# Designing a helical binder for a VapC toxin

How does a small protein grip a surface where oily and aromatic side chains lie among charged ones? It must cover the nonpolar groups without leaving charges stranded. Our target, a VapC family toxin from a type II toxin-antitoxin system of Chloroflexus sp., poses this problem. All structures and binding effects here are computed, and none is measured.

Target sequence: MFTLDASVLMRRINARDPAAIVCDELLEAIRLKAIPLVEPLLVLPEVAGAFSRFFRDPMRGRVYADLLRDLPHTTYVPIDAALAQAAAELAADQFLRGADAVYAAVALRYDTTLVSLDDEHHRYLSGVIAVQTPAAALATLHGCGQVAV

Starting binder: KKKKKKKKLKKKLKKILKKFLKMLKKLKKKVEKNGKSPKHVKIFLAILFKDMNKYVNDDDDDDDKDDDEDDKDIDKMRALIFLYKDLKLLVNR

A model of the two together, with the target as the first chain:
Amino acid sequence: MFTLDASVLMRRINARDPAAIVCDELLEAIRLKAIPLVEPLLVLPEVAGAFSRFFRDPMRGRVYADLLRDLPHTTYVPIDAALAQAAAELAADQFLRGADAVYAAVALRYDTTLVSLDDEHHRYLSGVIAVQTPAAALATLHGCGQVAV
Amino acid sequence: KKKKKKKKLKKKLKKILKKFLKMLKKLKKKVEKNGKSPKHVKIFLAILFKDMNKYVNDDDDDDDKDDDEDDKDIDKMRALIFLYKDLKLLVNR
């Protein structure tokens, strides 16, 4: 199971860097293998705002967030008091931005792998939760490791 | 020379977008046959159709476009391809 950082969703559609391709490939592999996603509900306003700014059109932002909400195999986690407290502790202890800490708190609570392109997430969270790049997550789904029986 | 490479990429993306527009037309017929499709799916279909046609039907070999305008066009055309993939996933669930 994965928790995708918002940038993984956004870079595949509005970035010219090489990460956009691997993020798209990862999302296609997740769909084909029906891999469960667990996302904070916060991801919806983040995507809506990013799309609205990218297209300079509020309607495109709103409609894409609605489409993302209806995608299969994704659980959206609201921020309850327990999750907010866990996120606050992670933000303080691991020097995270508040929104990033919400994604990390979801990953911790549901025992998912956080998929992130942010070097600080890999640096500060690797001893607390499982963190992978999109490329590493894609490789895990394809089973590219050596098998020692 | 960078400007010529971007013009080549833009033309290549237009050809790719023509193929996706054909696939989008098929997807639209599938959504219309399924009278229970959500309103936001139909709206997103209409938006994608409008946007793809904008770039496919643009006869613009206009050398007056600067590099920033070409970069934005390339970014938007790539985004439309990715957005089609998300829409197809939802419709074909």
């Amino acid at each position: 199971m994965f928790t995708l950082d918002a940038s993984v969703l956004m870079r595949r559609i509005n970035a010219r860097d090489p990460a956009a391709i691997v993020c798209d490939e990862l999302l296609e592999a997740i769909r084909l293998k029906a891999i469960p996603l667990v996302e904070p509900l916060l991801v919806l306003p983040e995507v809506a705002g990013a799309f609205s700014r990218f297209f300079r059109d509020p309607m495109r932002g709103r409609v894409y967030a609605d489409l993302l909400r209806d995608l299969p195999h994704t659980t959206y986690v609201p921020i309850d008091a327990a999750l907010a407290q866990a996120a606050a502790e992670l933000a303080a202890d691991q020097f995270l931005r508040g929104a990033d800490a919400v994604y990390a708190a979801v990953a911790l609570r549901y025992d998912t792998t956080l998929v992130s392109l942010d070097d600080e997430h890999h640096r500060y969270l690797s001893g607390v939760i499982a963190v992978q790049t999109p490329a590493a997550a894609l490789a895990t789904l394809h089973g590219c490791g050596q098998v020692a029986v | 020379k960078k400007k010529k490479k971007k013009k080549k990429l833009k033309k290549k993306l237009k050809k790719i977008l023509k193929k996706f527009l054909k696939m989008l037309k098929k997807l639209k017929k599938k959504v219309e046959k399924n009278g229970k499709s959500p309103k936001h799916v139909k709206i997103f279909l209409a938006i994608l159709f409008k946007d793809m046609n904008k770039y496919v039907n643009d006869d613009d070999d206009d050398d007056d476009k600067d590099d920033d305008e070409d970069d934005k066009d390339i970014d938007k055309m790539r985004a439309l391809i990715f957005l089609y993939k998300d829409l197809k996933l939802l419709v074909n669930r």

The binder meets the target mainly through its second and third helices. Each trial edits the best design so far and is compared with it. Edited residues always belong to the binder.

## Trial 1: Phe82Trp

If Phe82Trp were made, would binding suffer?

Result: No, it is predicted to hold steady. On the third helix, Phe82 lies against the target's Arg12, Ile13 and Asp24. The larger tryptophan meets Leu27, Arg31, Phe51 and Tyr64 instead, while the binder's Ala79 loses the target's Ile13. The exchange seems even, and phenylalanine stays.

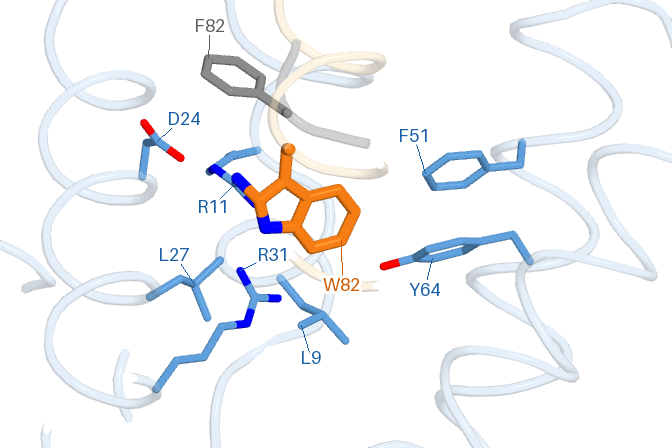
Phe82Trp near the target's Leu27, Arg31, Phe51 and Tyr64, with the old side chain gray, the new one orange and target residues blue. The close-ups each come from a single predicted structure, whose polar contacts are dashed; the text follows the consensus of the predictions, so the two can differ.

## Trial 2: Asp51Tyr

In which direction does Asp51Tyr push binding?

Result: Downward, by prediction. Asp51, on the second helix, forms a salt bridge with the target's Arg60. Neutral tyrosine cannot replace that charge pairing, a likely reason for the loss. The variant has no reliable modelled placement, and aspartate remains.

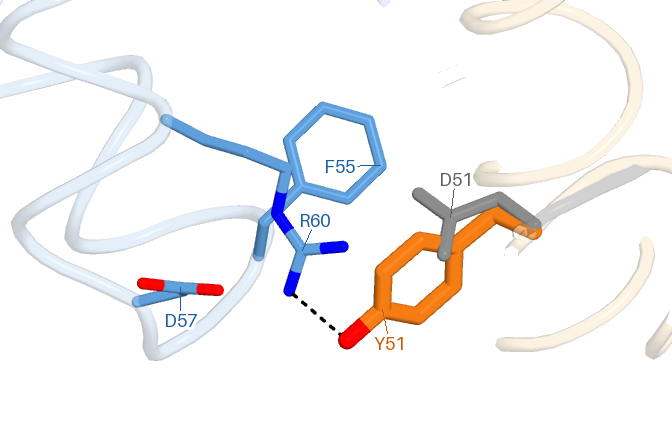
Asp51Tyr beside the target's Phe55, Asp57 and Arg60.

## Trial 3: Phe44Val and Asp51Asn

With Phe44Val and Asp51Asn, would binding get stronger?

Result: No, it is expected to weaken. Phe44, on the second helix, covers the target's Val63, Tyr64 and Leu67. Valine offers less surface, and asparagine removes the charge facing the target's Arg60. With the new arrangement uncertain, either could be responsible, and both are dropped.

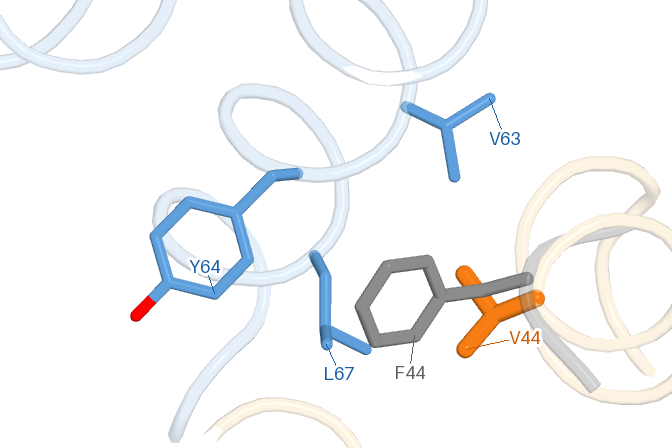
Phe44Val with the target's Val63, Tyr64 and Leu67.

## Trial 4: Leu83Phe

Would Leu83Phe harm binding?

Result: No, computed binding stays about level. Either side chain nestles among the target's aromatic Phe51, Phe55 and Tyr64. Elsewhere, the binder's Asp75 gains a hydrogen bond to the backbone of the target's Ala15, but Ala79, Lys85 and Arg93 of the binder lose contacts. The ring apparently fits without net benefit, so leucine stays.

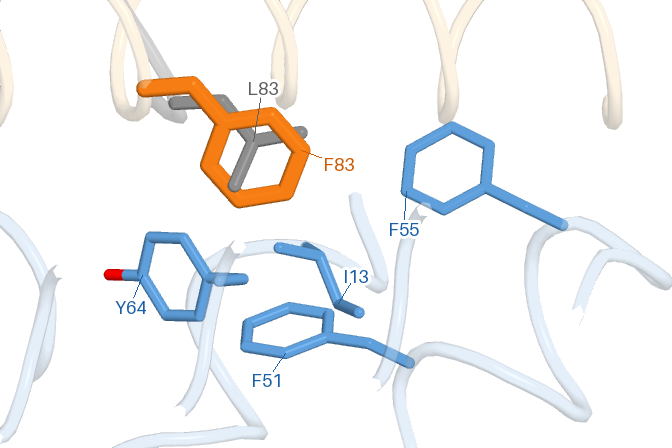
Leu83Phe among the target's Phe51, Phe55 and Tyr64.

## Trial 5: Ile47Arg and Asp71Glu

Which way do Ile47Arg and Asp71Glu move binding?

Result: Predicted binding falls. Ile47 rests against the target's Arg60, where another arginine might be repelled. Glutamate keeps the charge with which Asp71 pairs with the target's Arg16, but lengthens its reach. No dependable structure separates these effects, and neither edit survives.

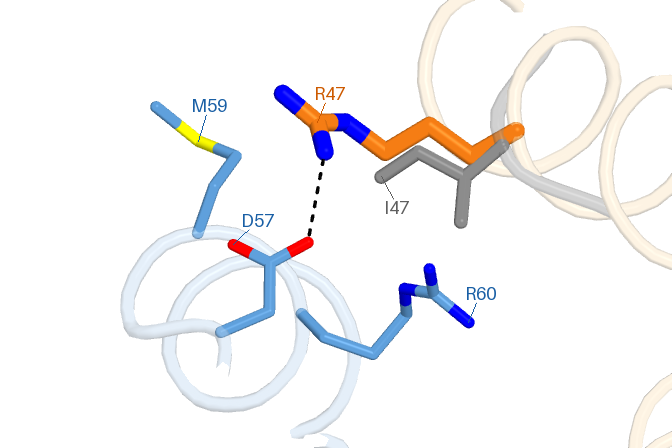
Ile47Arg near the target's Asp57, Met59 and Arg60.

## Trial 6: Phe82Tyr

If the binder carried Phe82Tyr, would it bind more strongly?

Result: No, the prediction is about the same. Tyrosine keeps the target's Arg12 and Asp24 but loses Ile13. The binder's Leu89 picks up the target's Pro72, while its His40 loses the target's Leu67. Position 82 appears to accept different aromatic rings, and phenylalanine is retained.

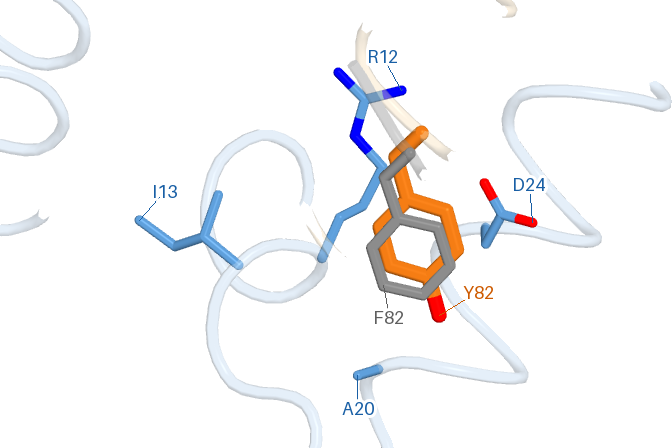
Phe82Tyr with the target's Arg12, Ile13 and Asp24.

## Trial 7: Leu83Ile and Asn92His

Would binding suffer under Leu83Ile and Asn92His?

Result: Yes, in the model it would. Isoleucine branches nearer the backbone than leucine or phenylalanine and may fit the target's Phe51, Phe55 and Tyr64 less well. Asn92, at the third helix's end, has no steady partner, but the variant's placement is too uncertain to excuse histidine. Both edits are discarded.

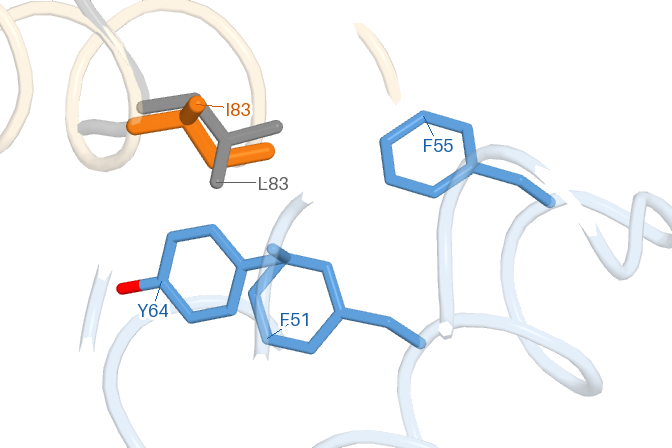
Leu83Ile facing the target's Phe51, Phe55 and Tyr64.

## Trial 8: Asp51Tyr and Lys76Tyr

Where do Asp51Tyr and Lys76Tyr take binding?

Result: Downward, as computed. Lys76 lies along the target's Phe54 and Phe55, plausible neighbors for a ring, but the new contacts cannot be established. Asp51Tyr, which removes the bridge to the target's Arg60, already hurts alone, so we learn little about position 76. Neither is kept.

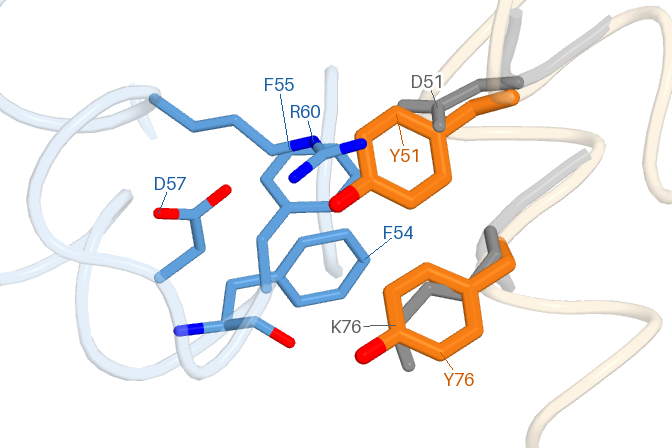
Lys76Tyr and Asp51Tyr, laid onto the earlier design's pose, near the target's Phe54, Phe55 and Arg60.

## Trial 9: Asp86Gln

Would Asp86Gln strengthen binding?

Result: No, it is predicted to weaken. Asp86, on the third helix, forms a salt bridge with the target's Arg12 and both touches and hydrogen-bonds to Tyr64. Glutamine is longer and neutral, so it probably disrupts this arrangement, though its own position is unresolved. Aspartate stays.

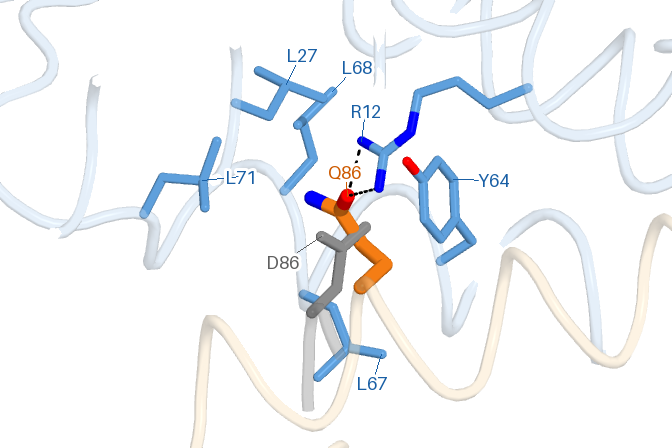
Asp86Gln near the target's Arg12 and Tyr64.

## Trial 10: Asp86Lys

If Asp86Lys were made, would binding suffer?

Result: Yes, the predicted loss is large. Lysine brings positive charge to where aspartate pairs with the target's Arg12. No trustworthy complex emerges, but repulsion could explain why reversing the charge costs more than removing it. The edit is rejected.

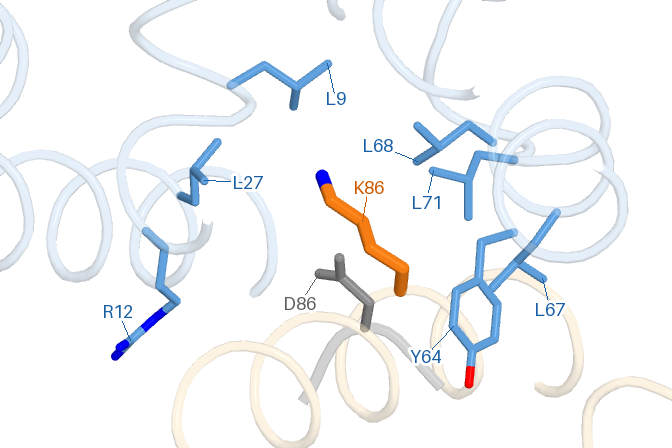
Asp86Lys near the target's Arg12, Leu27 and Tyr64.

## Trial 11: Asp75Asn and Asn92Phe

In which direction do Asp75Asn and Asn92Phe push binding?

Result: Neither way; the prediction stays put. Asn75 still touches the target's Phe54 but gives up the salt bridge to Arg16, and Phe92 finds no steady partner. That bridge may be dispensable because the binder's Asp71 also pairs with Arg16. Neither edit is adopted.

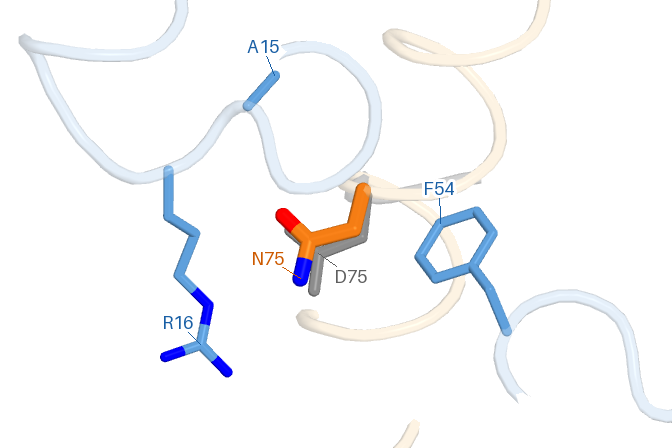
Asp75Asn beside the target's Ala15, Arg16 and Phe54.

## Trial 12: Asp86Glu and Leu89Glu

Would Asp86Glu with Leu89Glu tighten binding?

Result: No, modelled binding weakens. Glu86 keeps its charge but may be too long for the target's Arg12 and Tyr64. Leu89 contacts the target's Arg31 and Leu71, and glutamate would suit the first but not the oily second. Without a credible structure the cause stays open, and both edits go.

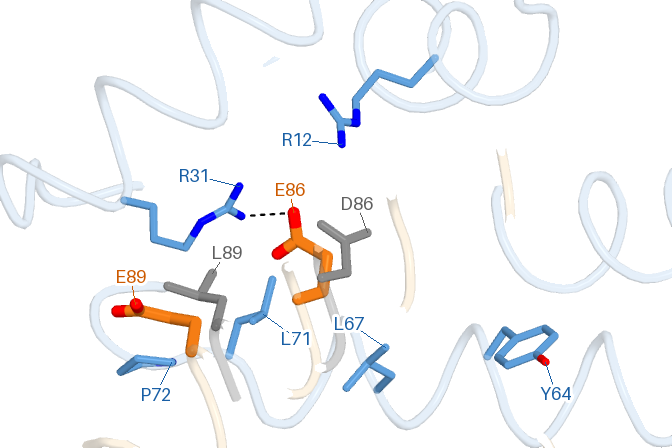
Asp86Glu and Leu89Glu near the target's Arg12, Arg31, Tyr64 and Leu71.

## Trial 13: Phe44His and Lys85Glu

Would Phe44His and Lys85Glu hurt binding?

Result: Yes, a decline is predicted. Histidine brings polarity to the target's largely nonpolar Val63, Tyr64 and Leu67. Glu85 turns a salt bridge with the target's Asp24 into potential repulsion. Either could matter, the docking is uncertain, and neither is kept.

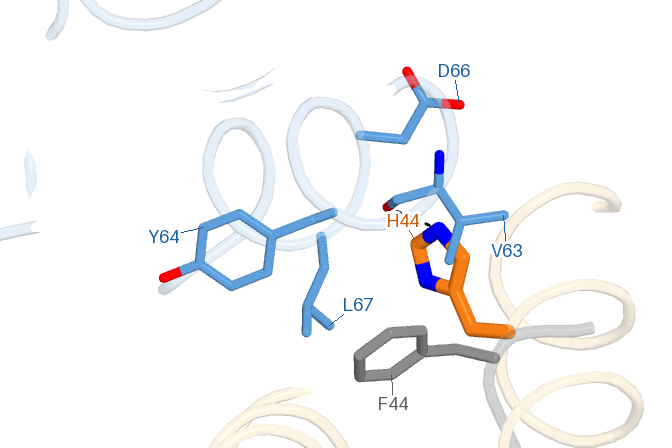
Phe44His facing the target's Val63, Tyr64 and Leu67.

## Trial 14: Leu89Tyr

Which way does Leu89Tyr push binding?

Result: Upward, by prediction. Near the third helix's end, tyrosine keeps leucine's contacts with the target's Arg31 and Leu71 and adds Pro72. Aromatic faces sit well against proline, and the broader coverage plausibly explains the gain. This becomes the best design so far.

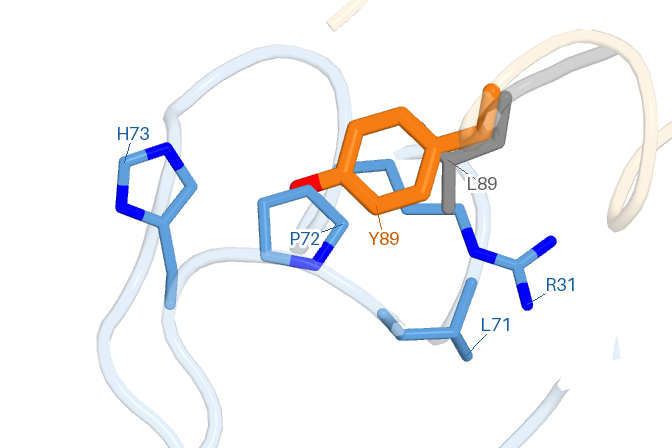
Leu89Tyr with the target's Arg31, Leu71 and Pro72.

## Trial 15: Ile47Phe and Leu90Val

If the binder carried Ile47Phe and Leu90Val, would binding get stronger?

Result: Yes, it is expected to strengthen. Phe47 keeps isoleucine's contact with the target's Arg60 and extends to Met59 and Val63. The smaller Val90 retains leucine's partners, the target's Leu67, Asp70 and Leu71. The added nonpolar coverage may help, but neither edit is tested alone. Both carry forward, joining Tyr89.

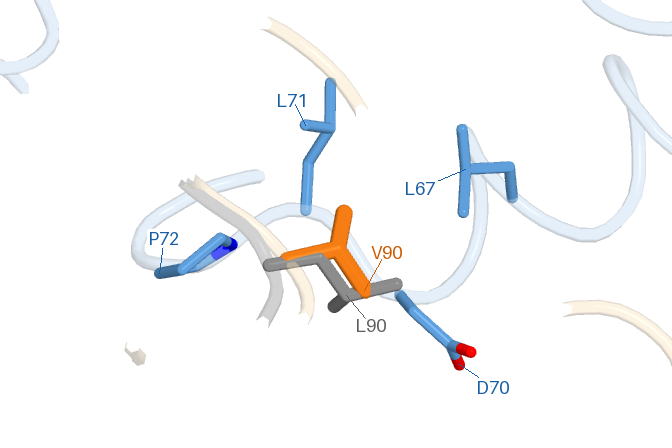
Leu90Val beside the target's Leu67, Asp70 and Leu71.

## Trial 16: Phe44Ile and Leu87Phe

Would binding suffer with Phe44Ile and Leu87Phe?

Result: No, predicted binding actually improves. Ile44 keeps the target's Val63 and Leu67 but releases Tyr64. Phe87 settles against Leu67, which Leu87 only grazes. Elsewhere, the binder's His40, Ile43 and Asp75 gain contacts, while its Phe47, Phe82 and Leu83 lose some. The pair may redistribute bulk favorably around the target's Leu67, though credit cannot be divided. Both are kept.

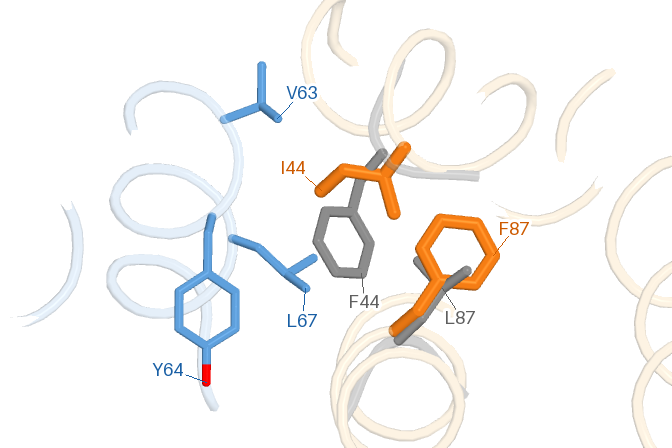
Phe44Ile and Leu87Phe around the target's Val63, Tyr64 and Leu67.

## The best design

The overall best carries Phe44Ile, Ile47Phe, Leu87Phe, Leu89Tyr and Leu90Val. It is predicted to bind far better than the start, with a confidently modelled interface.

Final binder: KKKKKKKKLKKKLKKILKKFLKMLKKLKKKVEKNGKSPKHVKIILAFLFKDMNKYVNDDDDDDDKDDDEDDKDIDKMRALIFLYKDFKYVVNR

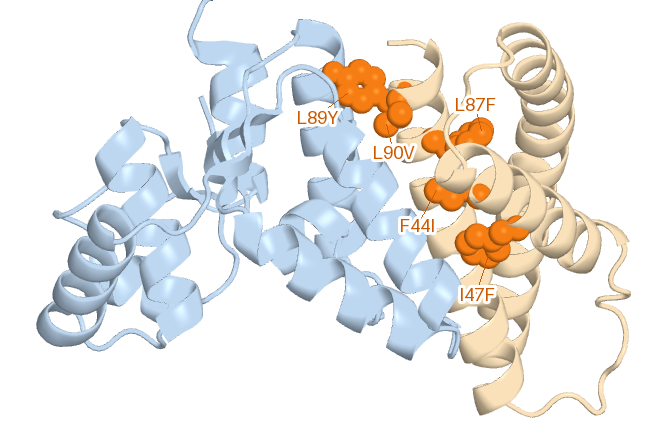
The final complex, with the target pale blue, the binder pale orange and side chains that differ from the start as orange spheres.

## What does this target want?

The predictions favor nonpolar coverage of the target's Val63, Leu67 and Leu71, supplied by the binder's Ile43, Ile44, Phe87 and Val90. They favor tyrosine at binder position 89, reaching the target's Pro72, and, as part of a pair, phenylalanine at 47 against Arg60. Binder position 83 takes leucine or phenylalanine beside the target's Phe51 and Tyr64, while 82 accepts each aromatic tried.

The predictions also favor aspartate at binder positions 51 and 86. Asp51 pairs with the target's Arg60, and in the final model Asp86 bridges to Arg11 and Arg31 and hydrogen-bonds to Tyr64. Avoid removing either charge, and above all avoid lysine at 86. More tentatively, since the evidence comes from paired edits, avoid valine or histidine at 44, arginine at 47, isoleucine at 83 and glutamate at 85, 86 or 89.